# A nanobody against a DUF1610 protein from Thermoprotei

Our starting design was a 120-residue nanobody, modelled with all three CDR loops against a DUF1610 domain-containing protein from Thermoprotei.

Target sequence, possibly a single domain: MVSLVGVNASGHEGWIRFYCIICHKKMLVGNEPIYYCPKCAQTRGAYFCLADYKKVKGKCPFCDTELQLYL

Starting nanobody: EVQLVESGGGLVQAGGSLRLSCAASGFTISYATTYWYRQAPGKEREWVAAIYSRGETVYADSVKGRFTISRDNSKNTVYLQMNSLKPEDTAVYYCNVVIRYSDYHLAHYWGQGTQVTVSS

Predicted complex (target, then binder):
């Protein structure tokens, strides 16, 4: 069990990692920008690293929806 | 103990500039990702900018080209330089850090906020 400590701290239960759908690199939340298609992320795993986000010009290659930054 | 203290807010005329600081203690700022958020009265909190632990910077469209996030590791501090300020930028600005304790656990820590008021 990981204990979260701090003044004004808020913590999240769970484990957040994704794989870029184009280059397949592992992306850890909190290490680097991660982008996703709000329509395709759940069904296709449409998550993107910053480099591939730029290559697709910020639009989902499956449905042309604007990709959003995962916060 | 993790602590974040924002400073640098104040009253400024439209077109003016301010630099916000987020001074960190209890951890090394370069190992964390730092976000700036803002919240205007009656509105939801809105993401503004990020500097990732690996050094990448990203900005919300509404501030791109006007705001710059940066990090000074020797002072354990992240900055938000805000230029060409508009009345719409009026908000309480918060820094938020993400500390990764393992591949499986993160924590978010928030500062108390600093008020920015842009008069027309």
């Amino acid at each position: 069990m990981v204990s979260l400590v701090g003044v004004n701290a808020s913590g999240h239960e769970g484990w957040i990692r994704f794989y870029c759908i184009i280059c397949h690199k592992k992306m850890l939340v909190g290490n680097e920008p991660i982008y996703y298609c709000p329509k395709c992320a759940q069904t296709r795993g449409a998550y993107f690293c910053l480099a591939d986000y730029k290559k697709v010009k910020g639009k989902c290659p499956f449905c042309d929806t604007e990709l959003q930054l995962y916060l | 103990e993790v602590q974040l203290v924002e400073s640098g807010g104040g009253l400024v005329q439209a077109g003016g500039s301010l630099r916000l600081s987020c001074a960190a203690s209890g951890f090394t700022i370069s190992y964390a990702t730092t976000y700036w958020y803002r919240q205007a009265p009656g509105k939801e909190r809105e993401w503004v900018a990020a500097i990732y632990s690996r050094g990448e910077t990203v900005y919300a469209d509404s501030v791109k080209g006007r705001f710059t996030i940066s990090r000074d590791n020797s002072k354990n501090t992240v900055y938000l330089q805000m230029n060409s300020l508009k009345p719409e930028d009026t908000a309480v600005y918060y820094c938020n850090v993400v500390i990764r304790y393992s591949d499986y656990h993160l924590a978010h820590y928030w500062g108390q906020g600093t008020q920015v008021t842009v008069s027309s």

Residues are numbered sequentially along each chain, without an antibody scheme. Nothing was measured in the lab: the structures were computed, and each effect was judged from the predicted interface.

The site consisted mostly of target loops and strands. CDR1 met the target's Gly30 and Leu71, while framework Trp47 rested on target Leu69 and Leu71. CDR2 covered the target's Asn31 to Pro33, with a salt bridge from binder Arg54 to target Glu32. CDR3 reached the target's Trp15, Arg17, Leu28 and Val29, and its Asp103 paired with target Lys26.

Each step swapped binder residues in the best design so far, which we'll call the parent.

## 1. Two positions in CDR2

The Ser53→Lys + Val58→Pro variant was predicted to bind more strongly than the starting design. Ser53 had only grazed the target, whereas the longer lysine lay against target Asn31 and hydrogen-bonded to it. Position 58 traded the target's Pro33 for Leu69, a suitably nonpolar partner for proline's ring. Either swap could have outweighed the CDR2 contacts lost nearby, and both were carried forward.

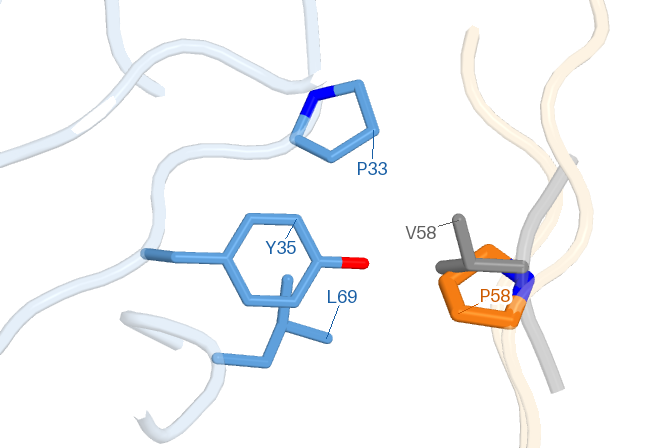
Val58→Pro near target Pro33, Tyr35 and Leu69, with the old side chain gray, the new one orange and target residues blue. In every panel, a dashed line is a polar contact in that particular model; the discussion ignores those that don't recur across predictions.

## 2. CDR2 with CDR3

With Tyr52→Ser + Lys53→Ile + His105→Ser, the binder was expected to bind far worse, and no reliable pose emerged. Serine lacked the ring that had covered target Glu32 and Pro33, and isoleucine's side chain could not hydrogen-bond to target Asn31. His105 had hardly reached target Ile16, so the CDR2 swaps seemed likelier culprits.

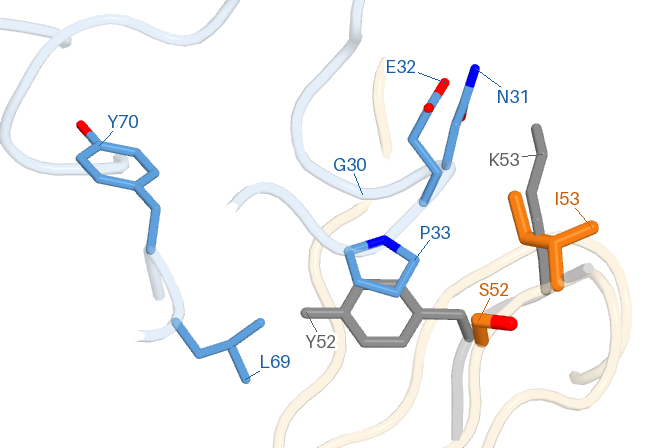
Lys53→Ile and Tyr52→Ser, laid onto the parent's pose near target Gly30 to Pro33.

## 3. Position 106 in CDR3

Next to the parent, Leu106→Thr was modelled to bind far worse. Leucine had nestled against the target's His12, Ile16 and Val29. The smaller, more polar threonine merely brushed target Asn8 and Ser10 in a shifted pose, and binder Arg100 lost its hydrogen bond to the target's Ile16 backbone. In this parent, leucine's bulk apparently helped seat the loop.

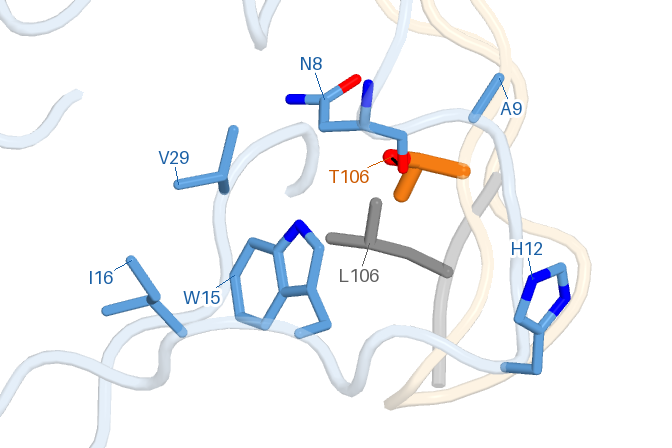
Leu106→Thr with target Asn8, His12, Ile16 and Val29.

## 4. The end of CDR3

Ala107→Lys + His108→Phe + Tyr109→Trp gave much weaker predicted binding, with no dependable pose. Ala107 had skimmed target Val5 and Ser10, and Tyr109 had no consistent partner. His108, however, had touched target His12 and made a hydrogen bond to it that phenylalanine's ring could not. That loss or the added bulk may have been responsible.

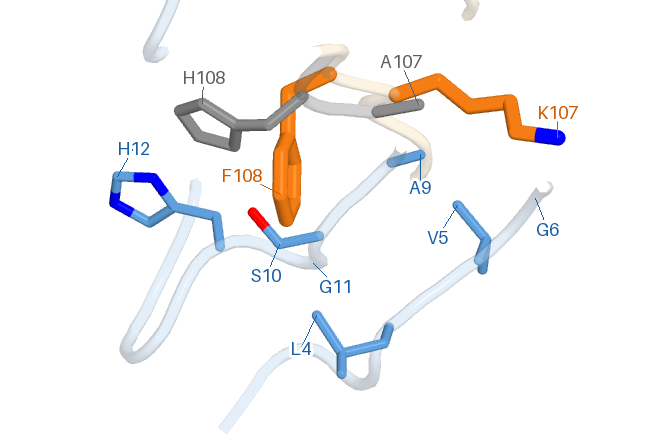
His108→Phe and Ala107→Lys, laid onto the parent's pose near target Val5, Ser10 and His12.

## 5. Across the three loops

When Thr33→Ser + Tyr52→Ser + Tyr104→Arg were made, expected binding fell sharply and the placement became uncertain. Thr33 had hydrogen-bonded to the target's Gly30 backbone, and Tyr104 to target Arg17. Besides removing the Tyr52 ring, this step set one positive arginine opposite another, a plausible source of repulsion.

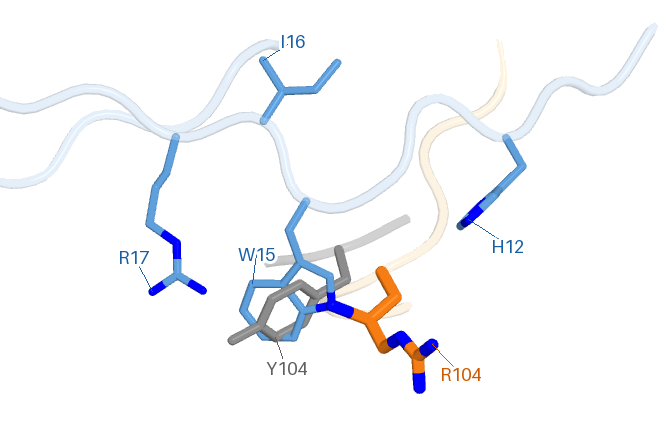
Tyr104→Arg with target Trp15, Ile16 and Arg17.

## 6. Positions 53, 100 and 108

Compared with the parent, Lys53→Ser + Arg100→Leu + His108→Arg was predicted to bind about equally well. Ser53 hydrogen-bonded to the target's Asn31 backbone. Leu100 still touched target Leu28 but gave up arginine's bonds to the Ile16 and Val29 backbone. Arg108 kept a hydrogen bond to target His12 and added one to the target's Leu71 backbone. Gains and losses may have cancelled, and the parent stayed.

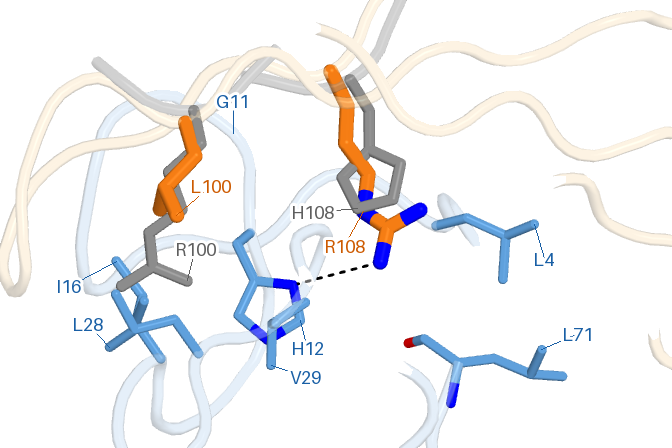
His108→Arg and Arg100→Leu with target His12, Leu28, Val29 and Leu71.

## 7. Position 100 in CDR3

The Arg100→Tyr variant showed computed binding on par with the parent, and was not adopted. Tyrosine lost target Ile16 and Leu28, but leaned on Val29 and kept a hydrogen bond to its backbone. Binder Tyr52 also reached target Gly30. A positive charge at position 100 therefore seemed dispensable.

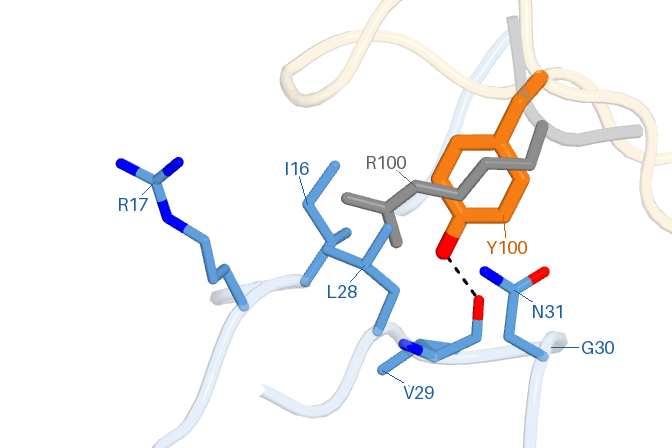
Arg100→Tyr with target Ile16, Leu28 and Val29.

## 8. Position 104 in CDR3

Once Tyr104→Glu was made, the binder was expected to bind better. Tyrosine had rested on target Arg17 and hydrogen-bonded to it; glutamate formed a salt bridge instead. Since this swap came alone, matching the arginine's charge was the likely benefit. Glu104 joined the parent.

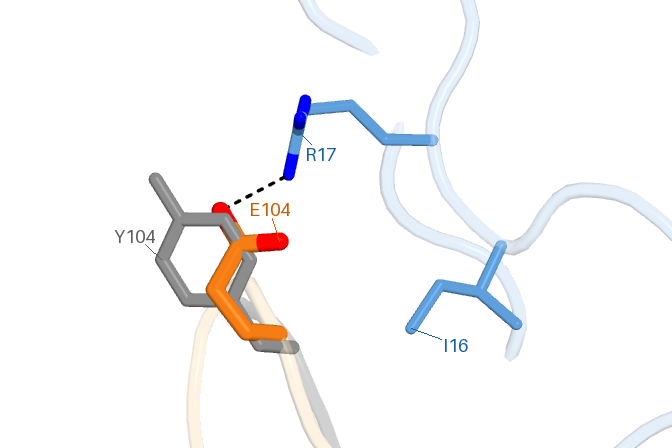
Tyr104→Glu with target Ile16 and Arg17.

## 9. The first half of CDR3

Beside that new parent, Val98→Leu + Arg100→Leu + Asp103→Gly was modelled to bind much more weakly. The pose moved, position 98 nearly left target Gly30, and positions 100 and 103 lost all stable contact. Asp103 had paired with target Lys26 and touched Leu28 and Arg17. Because Leu100 had been tolerated in step 6, suspicion fell on losing the aspartate, though no variant isolated it.

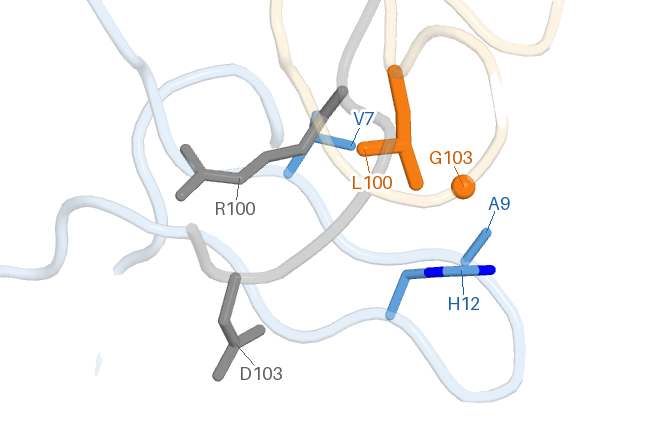
Arg100→Leu and Asp103→Gly, with the old binder laid onto the new pose near target Val7, Ala9 and His12.

## 10. Position 109 in CDR3

The Tyr109→Gln variant was predicted to bind more weakly than the parent. By now Tyr109 lay against target Ala9, whereas glutamine found no lasting partner. The pose shifted, and binder His108 lost its backbone hydrogen bond with target Ser10. The ring may have steadied this edge of the interface.

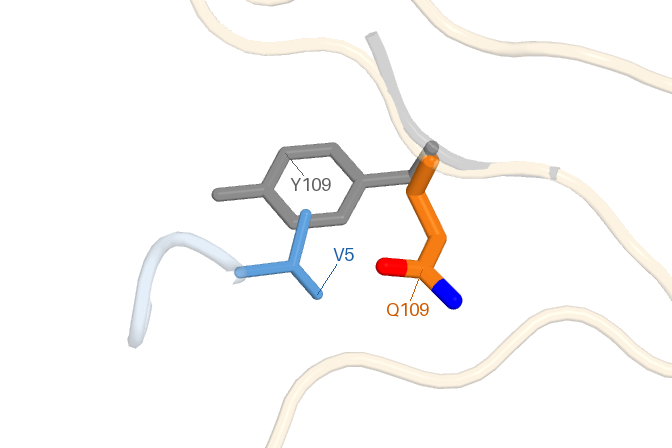
Tyr109→Gln, with the old binder laid onto the new pose near target Val5.

## 11. Positions 52, 56 and 100

With Tyr52→Gly + Glu56→Lys + Arg100→Leu, expected binding dropped steeply, leaving no trustworthy pose. Tyr52 and Glu56 had both leaned on target Pro33; one lost its side chain and the other reversed charge. Arg100's backbone-directed hydrogen bonds were also ruled out, so the blame could not be divided.

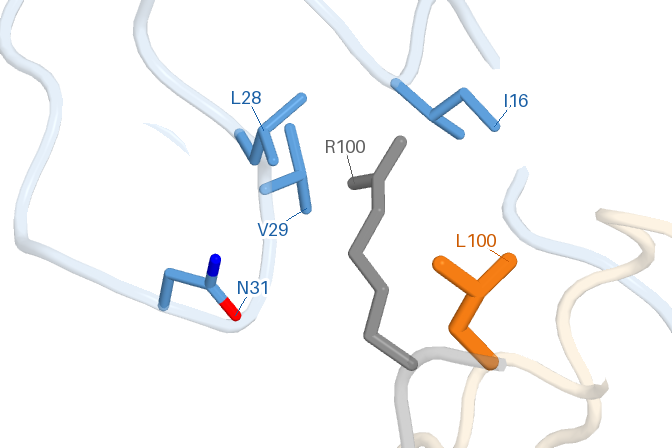
Arg100→Leu, laid onto the parent's pose near target Ile16, Leu28 and Val29.

## 12. Position 52 in CDR2

Against the parent, Tyr52→Asp was computed to bind far worse, and could not be placed with confidence. This time the position changed alone. Aspartate offered little surface to target Pro33 and would bring negative charge toward target Glu32, probably a double penalty.

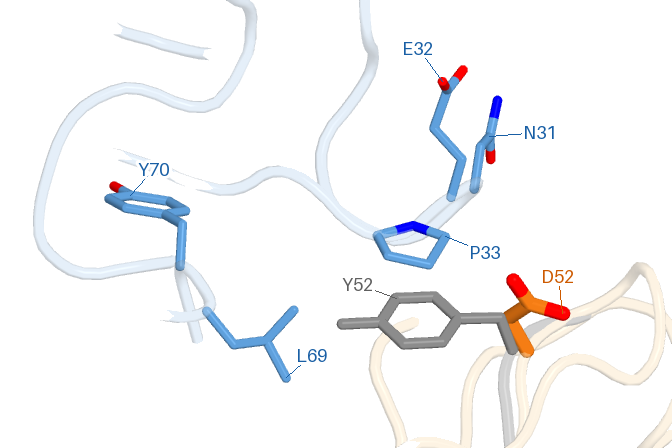
Tyr52→Asp, laid onto the parent's pose near target Asn31, Glu32 and Pro33.

## 13. Positions 35, 52 and 106

Tyr35→Gln + Tyr52→His + Leu106→Phe showed much weaker predicted binding and no convincing pose. Binder Tyr35 had covered target Leu71, and both tyrosines gave way to smaller polar residues. Phenylalanine may also have crowded leucine's place by target His12, Ile16 and Val29.

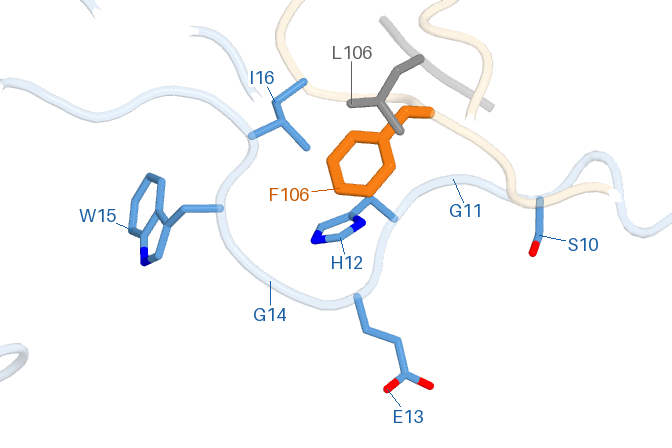
Leu106→Phe, laid onto the parent's pose near target His12, Trp15 and Ile16.

## 14. Positions 52 and 100

When Tyr52→Phe + Arg100→Ser were made, the binder was expected to bind far worse. Phenylalanine kept the contacts with target Glu32 and Pro33, but serine only grazed target Val29. In the altered pose, binder His108 lost its packing on target His12 and its bond to Ser10. Serine may have been too short, although the missing tyrosine hydroxyl could also have mattered.

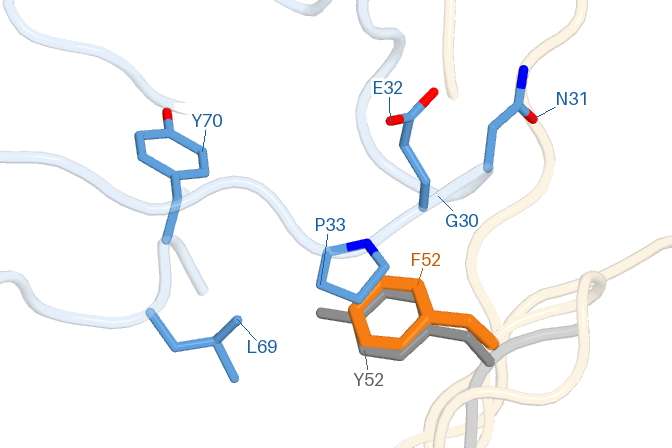
Tyr52→Phe with target Asn31, Glu32 and Pro33.

## 15. One swap per loop

Next to the parent, Thr33→Asn + Pro58→Ser + His105→Phe was modelled to bind much worse, without a reliable pose. Thr33 had fitted against target Gly30, Pro58 had touched target Leu69, and His105 had been marginal. Losing proline's rigid, nonpolar ring may have hurt, but the old contacts did not single out a cause.

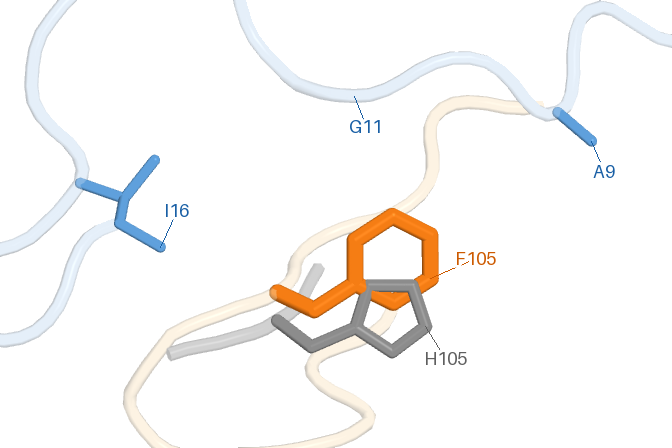
His105→Phe, laid onto the parent's pose near target Ala9, Gly11 and Ile16.

## 16. CDR1 with CDR3

The Thr33→Ser + Val98→Leu + Leu106→Thr variant was predicted to bind more strongly, and became the parent. Ser33 stayed on target Gly30 without its hydrogen bond, Leu98 moved onto target Val29, and Thr106 held only target Ile16. As the pose adjusted, a few hydrogen bonds were lost, but binder Tyr52 spread onto target Gly30 and Asn31, and Lys53 made a backbone bond with Gly30.

Recall that each swap had appeared in a poor variant before. Perhaps Leu98 took over the Val29 contact that position 106 gave up, though the parent had also gained Glu104 since step 3.

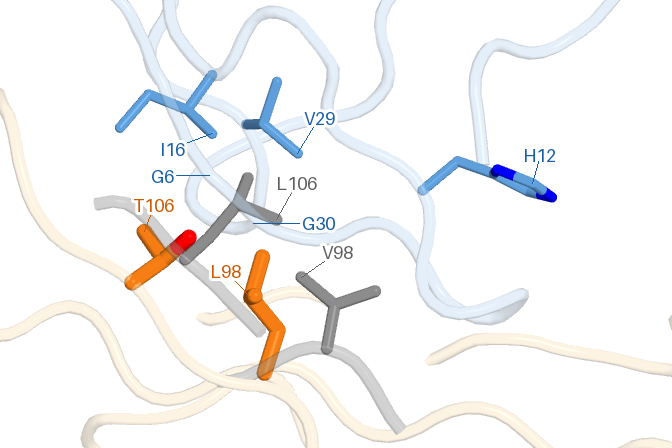
Leu106→Thr and Val98→Leu with target Ile16, Val29 and Gly30.

## 17. Positions 52, 104 and 106

With Tyr52→Leu + Glu104→Pro + Thr106→Phe, expected binding was far worse, and no credible pose remained. The swaps removed the ring spanning target Gly30 to Pro33, took away the partner of target Arg17, and added bulk by target Ile16. Any of these might have contributed.

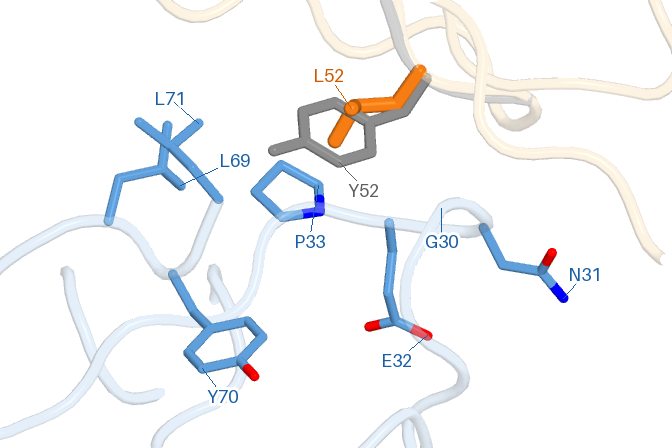
Tyr52→Leu, laid onto the parent's pose near target Gly30 to Pro33.

## What this target wants

The best design came from step 16 and carried Thr33→Ser + Ser53→Lys + Val58→Pro + Val98→Leu + Tyr104→Glu + Leu106→Thr. Its interface was modelled with confidence, and its predicted binding was far better than at the start.

Final nanobody: EVQLVESGGGLVQAGGSLRLSCAASGFTISYASTYWYRQAPGKEREWVAAIYKRGETPYADSVKGRFTISRDNSKNTVYLQMNSLKPEDTAVYYCNVLIRYSDEHTAHYWGQGTQVTVSS

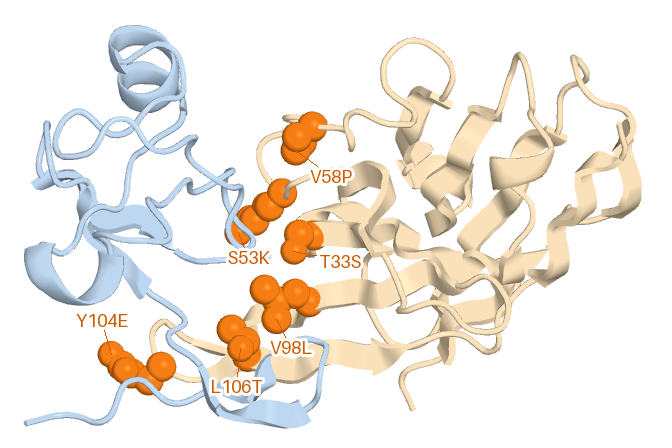
The final complex, with the target pale blue, the binder pale orange and side chains differing from the start as orange spheres.

The predictions favored tyrosine at binder position 52, over the target's Gly30 to Pro33 loop. Every variant that replaced it fared far worse, though only aspartate was tested alone. They also favored complementary charges, most clearly binder Glu104 opposite target Arg17, alongside binder Asp103 at target Lys26 and binder Arg54 at target Glu32.

In the preferred model, binder Tyr35, Trp47 and Pro58 covered the target's Leu69 and Leu71, and small Ser33 sat at target Gly30. Leucine at binder position 98 or 106 supplied nonpolar contact with target Val29. Position 100 accepted arginine or tyrosine, and leucine in one combination.

The predictions argued against an acid at binder position 52, glutamine in place of Tyr109, and shrinking Leu106 with nothing to compensate. Less certainly, they discouraged arginine at 104, serine at 100, phenylalanine at 106 and removal of Asp103.